The target is the SB domain of human tumor susceptibility gene 101 protein.

Target sequence: APLYKQILNLYAEENAIEDTIFYLGEALRRGVIDLDVFLKHVRLLSRKQFQLRALMQKARKTAGLSDLY

Starting antibody Fv, numbered sequentially along each chain: VH: EVQLVESGGGLVQPGGSLRLSCAASGFTFSDFDMNWVRQAPGKGLEWVGEISRKRHGSTTHYAESVKGRFTISRDDSKNSLYLQMNSLKTEDTAVYYCARYYNPSQPPLSPHDLDDPWGQGTTVTVSS VL: DIVMTQTPLSLSVTPGQPASISCKSSQSLLYSPNVHALNWVLQKPGQSPQRLIYEASNRDSGVPDRFSGSGSGTDFTLKISRVEAEDVGVYYCMQNLIDPTFGQGTKLEIK

Predicted complex (target, then binder):
């Protein structure tokens, strides 16, 4: 089950990044951070998310699961 | 197949109230942010507001033009999105659409998660 | 708010000829490496809006390959290599980086 567990962990990590980006958006709307700070952090998080999606695609293909990309 | 169907539009006088509904099907409604967009006659598209998904607390955000007068809500058990419009003005006259937008930060679980479905719209006319 | 500015606001094109629509944003729409939060939406006469292009350059399923999107940062372009009668309608650029906003729209007509 290592491959299936890896797929699950990658998905969980992508969701954690999505949630963090949501809360950055809330901080921006509340005036806690400005747009420049918001974009800086979103871009750092999305870079990691891009890597996670590439790993997820590869892991799913190796497991014979459906392609989402 | 993903579907969004708006209802509740009609003719209303300035200062009046109206509640729009949007019935969703074909996706796990509670997992998605939902939006209202409007289009005045002969004009372009204008975002009205959004309500976040259940996991994010169903928080709402509005365009400045409607803030304080419009309230977006959702009922995840009924796969339904609502727009309560109070203190209506003639400039609120428009076709109102509900829409779901693909967010680049959202990991897709199915091919349809990448779609931006729009409803067919419901017409609100604010006139004395 | 991120302001989206389209040019031109109307186009009249002979069938078979190319068309080009420009969209400029008040802030960079860069989300991640080579991914921009910029969509192109078409509203045909009497119909609801429908997305044609997402992430600046990705065509939606069923969209003919004569449609292409390009651009980066704040400057984006939608091109139609050979305009057909079915392409008439209003084209909007839209950002979905935060609190979506639309351009003014470009009405495309056939001469």
């Amino acid at each position: 089950a290592p491959l299936y567990k890896q797929i699950l962990n990658l998905y969980a990590e992508e969701n954690a990044i999505e949630d963090t980006i949501f809360y950055l958006g809330e901080a921006l709307r509340r005036g806690v951070i400005d747009l420049d700070v918001f974009l800086k952090h979103v871009r750092l998080l999305s870079r990691k998310q891009f890597q996670l999606r590439a790993l997820m695609q590869k892991a799913r293909k190796t497991a014979g699961l459906s392609d989402l990309y | 197949e993903v579907q969004l169907v708006e209802s509740g539009g009609g003719l209303v006088q300035p200062g009046g109230s109206l509640r729009l509904s949007c019935a969703a099907s074909g996706f796990t409604f509670s997992d998605f942010d939902m939006n209202w967009v409007r289009q005045a006659p002969g004009k372009g598209l204008e975002w009205v507001g959004e309500i976040s998904r259940k996991r994010h607390g169903s928080t709402t955000h509005y365009a400045e033009s409607v803030k304080g007068r419009f309230t977006i809500s959702r009922d995840d058990s009924k796969n339904s999105l609502y727009l309560q419009m109070n203190s209506l003005k003639t400039e609120d006259t428009a076709v109102y659409y509900c829409a779901r937008y693909y967010n680049p930060s959202q990991p897709p679980l199915s091919p349809h998660d990448l779609d931006d479905p729009w409803g067919q719209g419901t017409t609100v006319t604010v006139s004395s | 708010d991120i302001v989206m500015t389209q040019t031109p606001l109307s186009l009249s094109v002979t069938p078979g000829q190319p068309a080009s629509i420009s969209c400029k944003s008040s802030q960079s729409l860069l989300y991640s490496p080579n991914v921009h939060a910029l969509n192109w939406v078409l509203q045909k006469p009497g119909q609801s809006p429908q997305r044609l292009i997402y992430e600046a350059s990705n065509r939606d399923s069923g969209v003919p390959d004569r449609f292409s999107g390009s651009g980066s940062g704040t400057d984006f372009t939608l091109k139609i290599s050979r305009v057909e009668a079915e392409d008439v309608g209003v084209y909007y650029c839209m950002q979905n980086l935060i609190d979506p906003t639309f351009g003014q729209g470009t009405k495309l007509e056939i001469k």

All structures and binding effects described here are computed, not measured.

The first candidate combines heavy-chain H112S with light-chain Y31Q and N34G. Of the old residues, only Tyr31 steadily engages the target, lying against its Ile21, Val42 and Ser46 and hydrogen bonding to Ser46 and Gln49. Would these changes compromise the antibody's hold? Unlikely; the hold is predicted to tighten, and this becomes the running best. Light-chain Gln31 only grazes the target and the other new residues make no steady contact, though heavy-chain Asn103 gains a hydrogen bond to target Glu18. The contacts do not clearly explain the gain, and no single change can take credit.

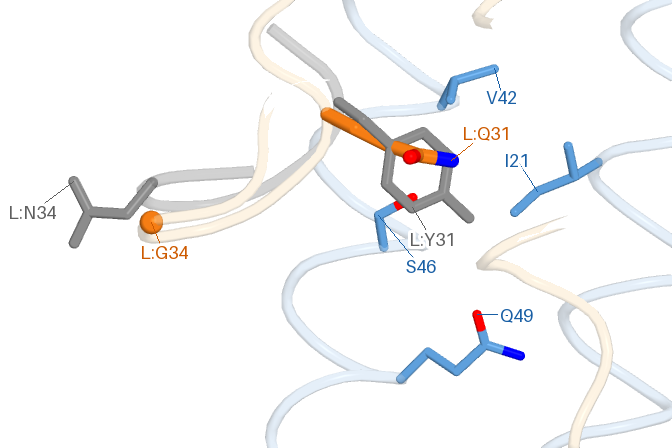
Light-chain Y31Q and N34G with target Ile21, Val42, Ser46 and Gln49, showing old side chains in gray, new ones in orange and target residues in blue. In every panel, a dashed line is a polar contact in that particular model; the description keeps to bonds found in a majority of the models.

Heavy-chain Ser105 rests against target Glu18, and its backbone bonds to target Gln49. Does the S105T variant hold on more tightly? Seemingly not; its predicted grip stays similar, so serine stays. Threonine keeps the backbone bond and leans on target Ile21 instead, apparently an even trade.

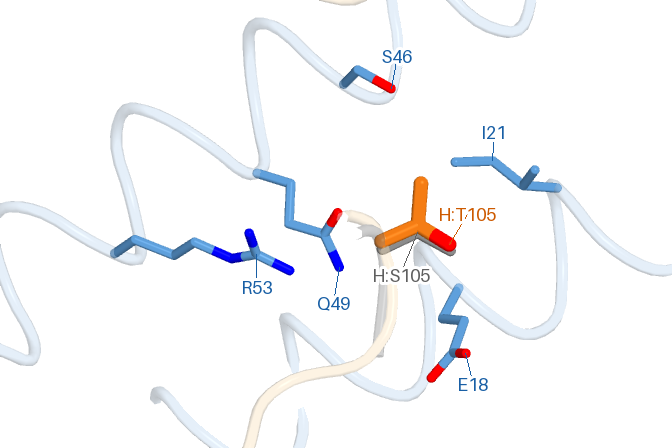
Heavy-chain S105T with target Glu18, Ile21 and Gln49.

Heavy-chain Pro104 offers just a backbone hydrogen bond to target Arg53. If we introduce P104F, should we expect the antibody to improve? Yes, improvement is expected, and the change joins the running best. Phenylalanine keeps that bond and settles against target Gln49, Phe50 and Arg53, while heavy-chain Tyr102 gains a hydrogen bond to the same arginine. The large ring probably helps by covering helix surface that proline cannot reach.

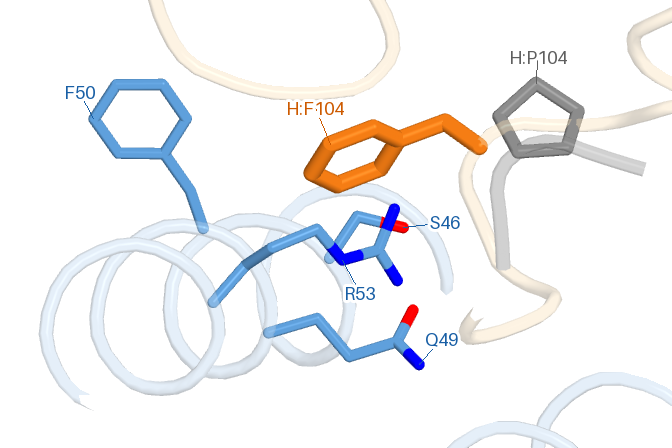
Heavy-chain P104F with target Gln49, Phe50 and Arg53.

Heavy-chain F104D swaps that ring on target Gln49, Phe50 and Arg53 for a small acid. What's the likely effect? A large loss in predicted binding. Aspartate keeps the backbone bond and forms a salt bridge with target Arg53, but the packing disappears. A charge pair, which costs energy to strip of water, seems a poor substitute here.

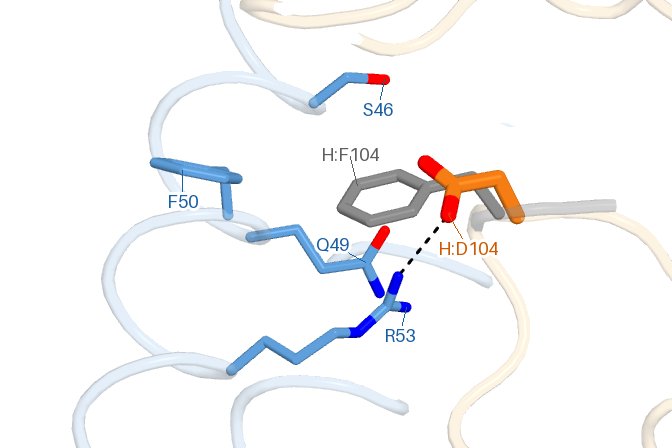
Heavy-chain F104D with target Gln49, Phe50 and Arg53.

Heavy-chain Arg53 forms a salt bridge with target Glu18, while heavy-chain His56 hydrogen bonds to target Asp19 and touches Phe22. What consequence do R53K and H56V together have for binding? It is predicted to become much weaker. No reliable bound arrangement emerges, so there are no new contacts to explain why.

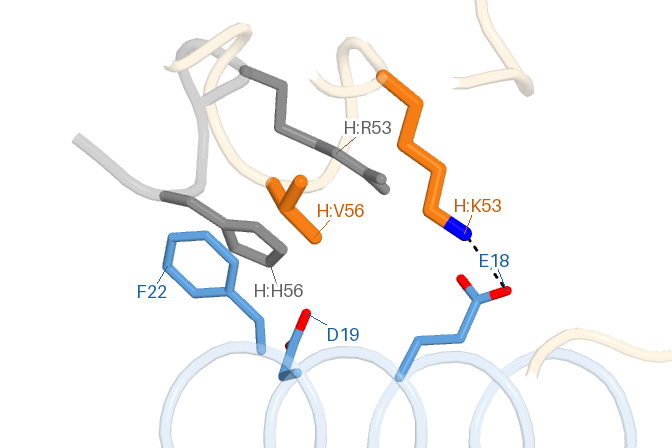
Heavy-chain R53K and H56V with target Glu18, Asp19 and Phe22.

The next candidate repeats heavy-chain R53K and H56V and adds light-chain Q27I, where glutamine lies against target Leu35 and Leu39. True or false: this trio binds more weakly than the running best. False; predicted binding barely shifts, and the changes are not kept. Heavy-chain Lys53 pairs with target Glu18 and Asp19, and heavy-chain Val56 meets target Asp19, Phe22 and Tyr23. Light-chain Ile27 touches the same leucines as before. Its greasier side chain may suit them, offsetting the other changes in this particular combination.

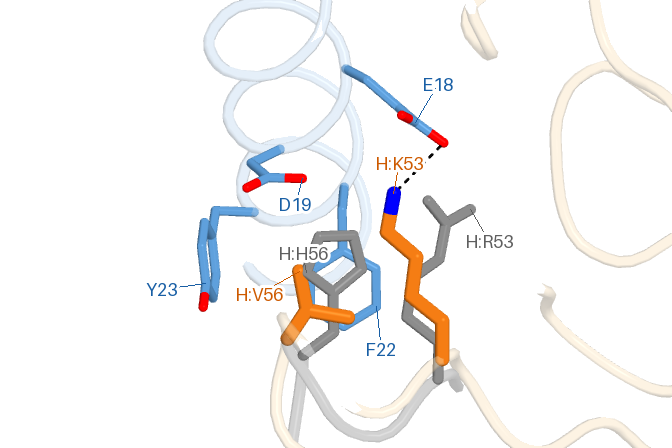
Heavy-chain R53K and H56V with target Glu18, Asp19, Phe22 and Tyr23.

Heavy-chain Gln106 sits against target Glu18. Would Q106Y compromise the hold? Yes, severely, according to the prediction. Tyrosine lies along target Ser46, Arg47, Gln49 and Phe50, and the antibody shifts position, with heavy-chain Arg55 losing its salt bridge to target Glu18. The bulky ring probably cannot be housed without disturbing contacts elsewhere.

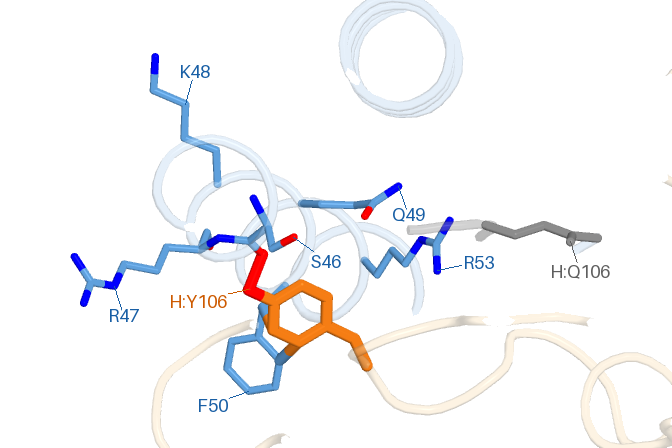
Heavy-chain Q106Y with target Ser46, Arg47, Gln49 and Phe50, the old antibody overlaid on the new pose.

Heavy-chain Arg55 hydrogen bonds to target Asn15 and forms salt bridges with Glu18 and Asp19. Does the R55A variant hold on more tightly? Seemingly not; its modelled grip loosens sharply. Alanine makes no lasting contact, and neighboring heavy-chain Ser52 and His56 lose packing too. The long, positive side chain probably anchors this loop, CDR-H2, to the target's acidic patch.

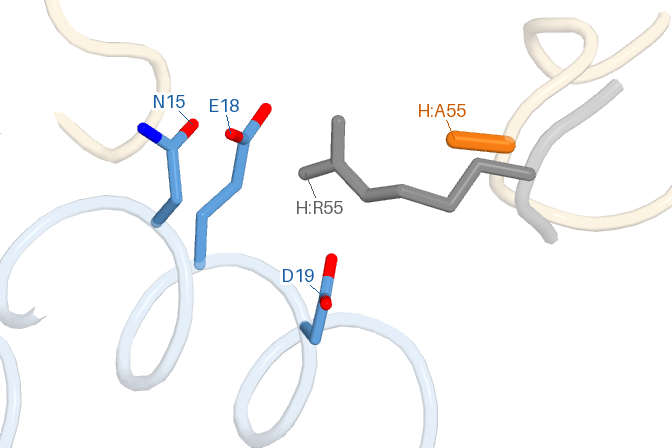
Heavy-chain R55A with target Asn15, Glu18 and Asp19.

Heavy-chain Pro107 rests on target Tyr11 and Glu14, heavy-chain Leu114 touches target Tyr69, and light-chain Val35 has no steady partner on the target. If we introduce P107S, L114V and V35E, should we expect improvement? No, expect a decline. Ser107 hydrogen bonds to target Glu14 and Glu18 but leaves Tyr11, and neither of the other new residues engages the target. Lost packing on the tyrosines may outweigh the new polar bonds, though the changes cannot be separated.

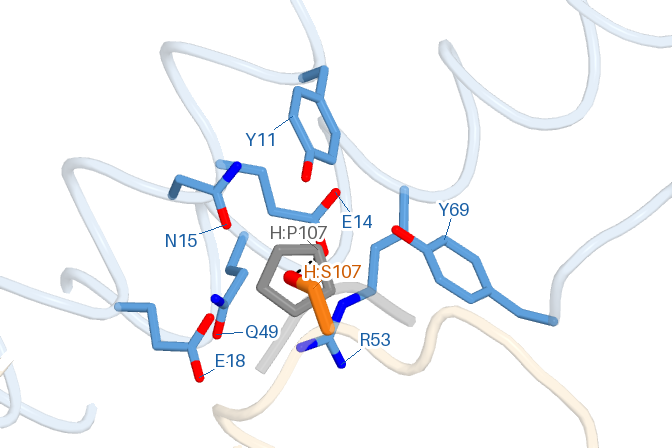
Heavy-chain P107S with target Tyr11, Glu14, Glu18 and Tyr69.

Heavy-chain Tyr102 bonds to target Arg53, heavy-chain Pro108 lies on target Tyr69, and light-chain Gln27 touches target Leu35 and Leu39. What's the likely effect of combining Y102D, P108L and Q27N? A large predicted loss in binding. Asp102 loses touch with the target, Leu108 moves to target Glu14, Arg53 and Met56, and Asn27 reaches only target Leu35. Heavy-chain Arg55 also gives up its bonds to target Asn15 and Glu18, so the damage probably has several sources.

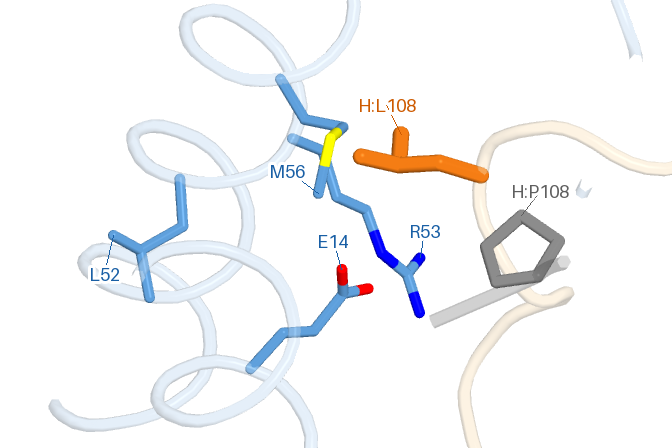
Heavy-chain P108L with target Glu14, Arg53 and Met56, the old antibody overlaid on the new pose.

Heavy-chain Pro111 nestles against target Leu68. What consequence does P111V have for binding? Essentially none is predicted, so proline stays. Valine touches the same leucine, suggesting that either small nonpolar side chain can do this job.

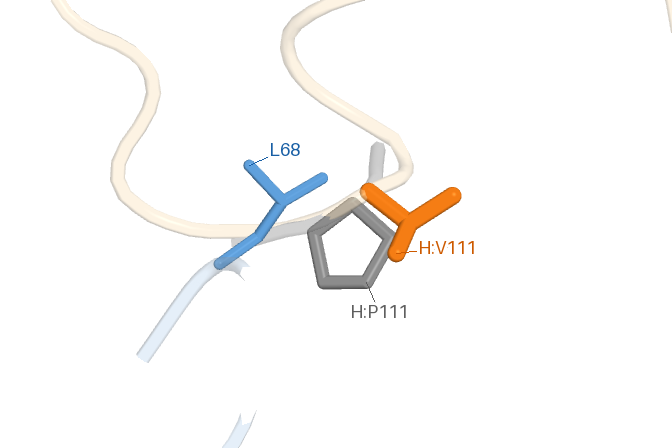
Heavy-chain P111V with target Leu68.

Heavy-chain Phe104 covers target Gln49, Phe50 and Arg53, while heavy-chain Ser105 now offers only its backbone bond to target Gln49. True or false: F104P with S105N makes a weaker binder. False; computed binding hardly moves, and the running best stands. Proline gives up the ring's packing, but Asn105 adds hydrogen bonds to target Ser46 and Gln49 and touches Glu18 and Ile21. Since proline alone is less favorable than phenylalanine, asparagine appears to make up the difference.

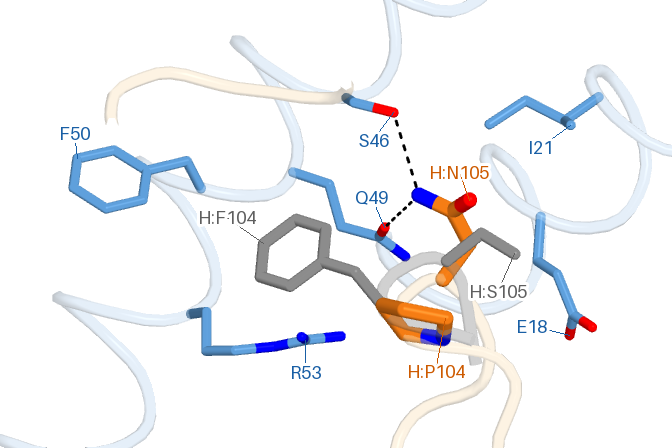
Heavy-chain F104P and S105N with target Ile21, Ser46, Gln49, Phe50 and Arg53.

Heavy-chain H56V and light-chain Q27I now come as a pair, replacing the histidine on target Asp19 and Phe22 and the glutamine on target Leu35 and Leu39. Does this variant hold on more tightly? Seemingly not; its predicted grip loosens greatly. Valine trades the hydrogen bond to target Asp19 for contact with Tyr23, and isoleucine stays on the leucines. They do the same in the neutral candidate that also carries heavy-chain R53K, so these contacts do not explain the drop.

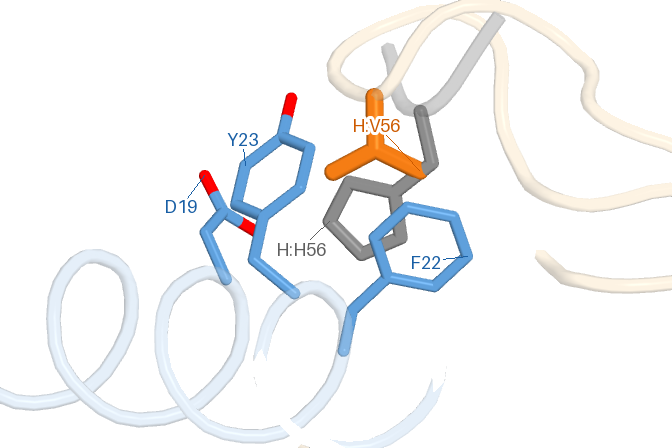
Heavy-chain H56V with target Asp19, Phe22 and Tyr23.

Another candidate replaces that same histidine along with heavy-chain Tyr101, which has no steady target contact. If we introduce heavy-chain H56V and Y101F, should we expect improvement? Yes, improvement is expected, and both enter the running best. Val56 again meets target Asp19, Phe22 and Tyr23, while Phe101 stays off the target. Heavy-chain Arg53 gains a salt bridge to target Asp19 and a hydrogen bond to the Glu18 backbone. Those gains also appear in the previous candidate, so they cannot be the whole story; Phe101 may act indirectly by shaping its loop.

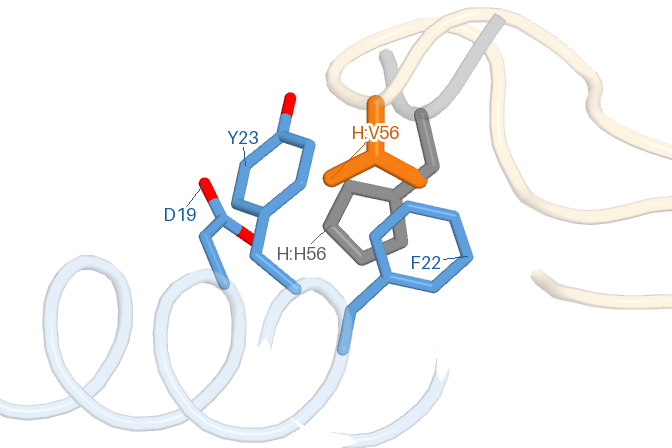
Heavy-chain H56V beside target Asp19, Phe22 and Tyr23.

Heavy-chain Arg53 now pairs with target Glu18 and Asp19, also pressing against Glu18 and bonding to its backbone. What's the likely effect of R53K alone? A loss in predicted binding. Lysine keeps the salt bridges but neither the packing nor the backbone bond. Arginine's broad, forked tip seems to matter in this setting, although lysine fares better in the earlier combination with heavy-chain H56V and light-chain Q27I.

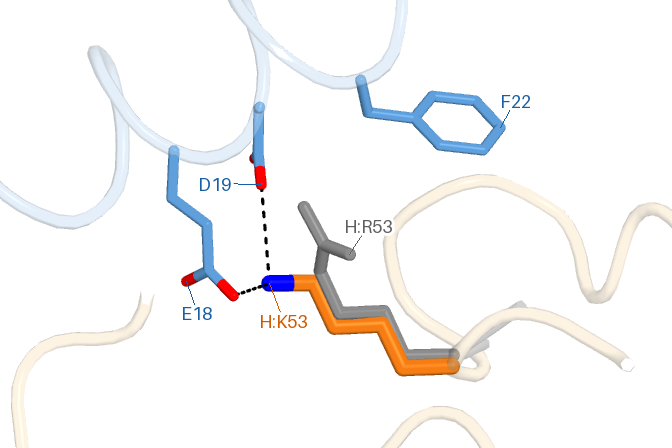
Heavy-chain R53K with target Glu18, Asp19 and Phe22.

Heavy-chain Val56 and Phe104 cover the patches around target Phe22 and Phe50, while light-chain Gln31 skims target Val42, Arg43 and Ser46. What consequence does restoring the starting residues with V56H, F104P and Q31Y have? Binding is predicted to become much weaker. Histidine and tyrosine recover their original hydrogen bonds, but position 56 leaves target Tyr23, position 104 leaves target Phe50, and heavy-chain Arg53 loses its added contacts. The restored bonds apparently cannot repay these losses.

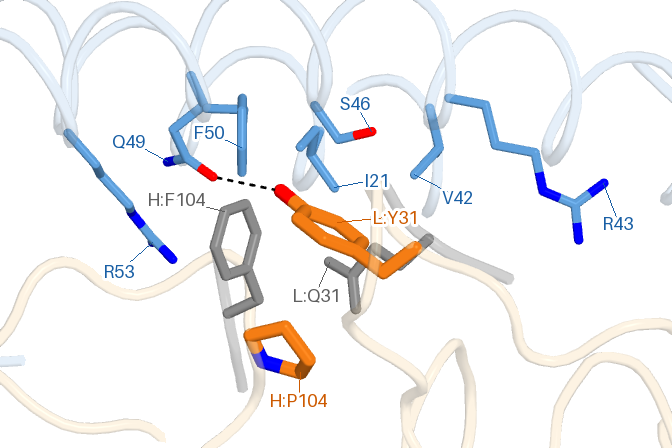
Light-chain Q31Y and heavy-chain F104P with target Val42, Ser46, Gln49, Phe50 and Arg53.

Near the lightly engaged light-chain Gln31, light-chain Pro33 leans on target Arg47. True or false: Q31L with P33G makes a weaker binder. True, it is predicted to be weaker. Leucine brushes the target just as glutamine does, glycine makes no stable contact, and heavy-chain Phe104 slides from target Phe50 and Arg53 toward Ile21 and Val42. Replacing rigid proline with flexible glycine may loosen the loop, though leucine could share the blame.

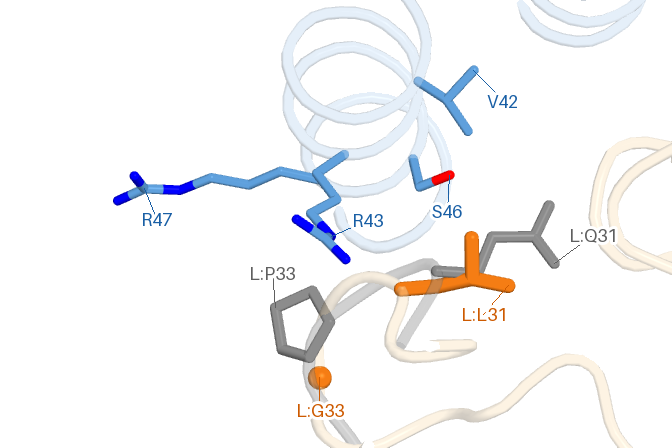
Light-chain Q31L and P33G with target Val42, Arg43, Ser46 and Arg47.

Heavy-chain Arg55 pairs with target Glu18 and Asp19, heavy-chain Pro107 fits against target Tyr11, Glu14, Asn15 and Glu18, and the backbone of light-chain Leu30 bonds to target Arg43. Would R55H, P107Y and L30D together compromise the hold? Yes, a severe loss is expected. His55 manages only a hydrogen bond to target Asp19, Tyr107 touches target Tyr11, Glu14 and Arg53, and Asp30 keeps the backbone bond. Histidine is shorter than arginine and mostly uncharged, so the missing salt bridges are a plausible cause, though not an isolated one.

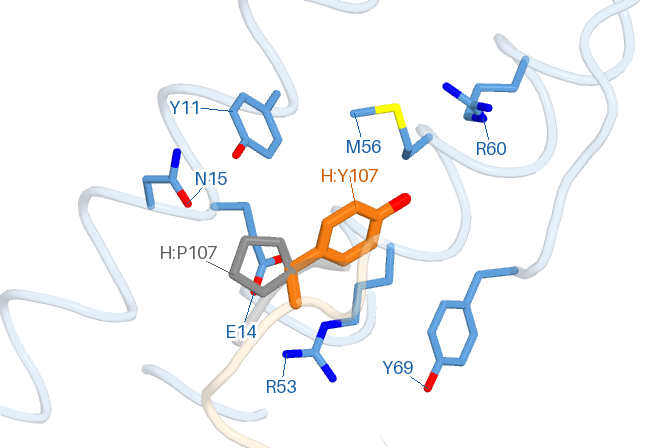
Heavy-chain P107Y with target Tyr11, Glu14, Asn15 and Arg53.

Heavy-chain R55N puts a neutral amide in place of the arginine that meets target Asn15, Glu18 and Asp19. Does this variant hold on more tightly? Seemingly not; its predicted grip is far looser. The antibody cannot be placed on the target with confidence, but the result fits the other replacements here, which suggest a need for reach and positive charge.

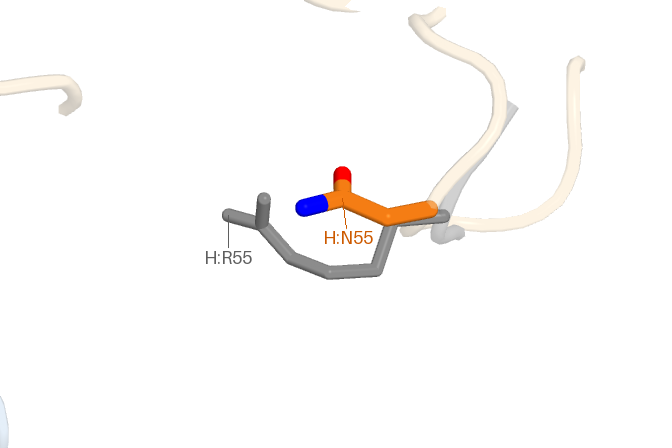
Heavy-chain R55N, with the old antibody overlaid on the new pose.

The overall best design carries heavy-chain H56V, Y101F, P104F and H112S with light-chain Y31Q and N34G. It is predicted to bind far better than the start, with a confidently modelled interface.

Final sequence: VH: EVQLVESGGGLVQPGGSLRLSCAASGFTFSDFDMNWVRQAPGKGLEWVGEISRKRVGSTTHYAESVKGRFTISRDDSKNSLYLQMNSLKTEDTAVYYCARFYNFSQPPLSPSDLDDPWGQGTTVTVSS VL: DIVMTQTPLSLSVTPGQPASISCKSSQSLLQSPGVHALNWVLQKPGQSPQRLIYEASNRDSGVPDRFSGSGSGTDFTLKISRVEAEDVGVYYCMQNLIDPTFGQGTKLEIK

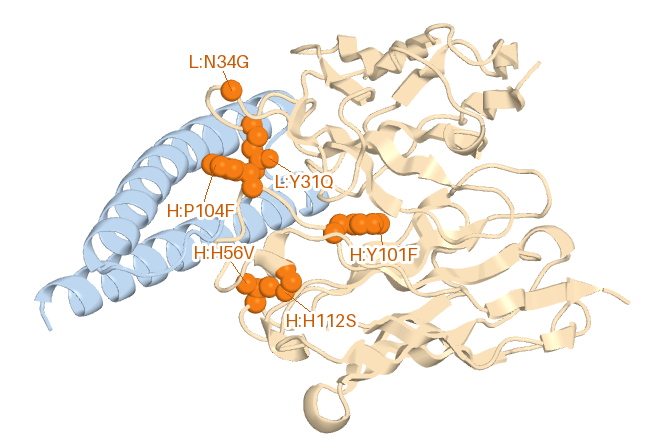
The final complex, with the target in pale blue, the antibody in pale orange and side chains that differ from the start as orange spheres.

The predictions favor, above all, long positive side chains facing target Glu18 and Asp19. Every candidate that replaces heavy-chain Arg55 fares much worse, and the final design prefers arginine to lysine at heavy-chain 53. Beside them, heavy-chain Val56 can cover target Phe22 and Tyr23, but its value depends on the accompanying changes.

In CDR-H3, they favor phenylalanine at heavy-chain 104 against target Gln49, Phe50 and Arg53, with Pro104 plus Asn105 as a comparable alternative. Heavy-chain 105 also tolerates threonine, and 111 accepts valine. An acid at 104 and a bulky ring at 106 are best avoided. Heavy-chain Pro107 and Pro108 and light-chain Pro33 look worth keeping, though they are only replaced alongside other changes.

Light-chain 31 appears not to need a large contacting side chain. Heavy-chain Glu50 and light-chain Asp99 pair with target Arg29, and light-chain Leu97 and Ile98 cover target Leu39 and Phe38, in both the starting and final models, though none of them is varied. Throughout, a new hydrogen bond or salt bridge is no guarantee of better predicted binding when it costs existing packing or the arginine anchor.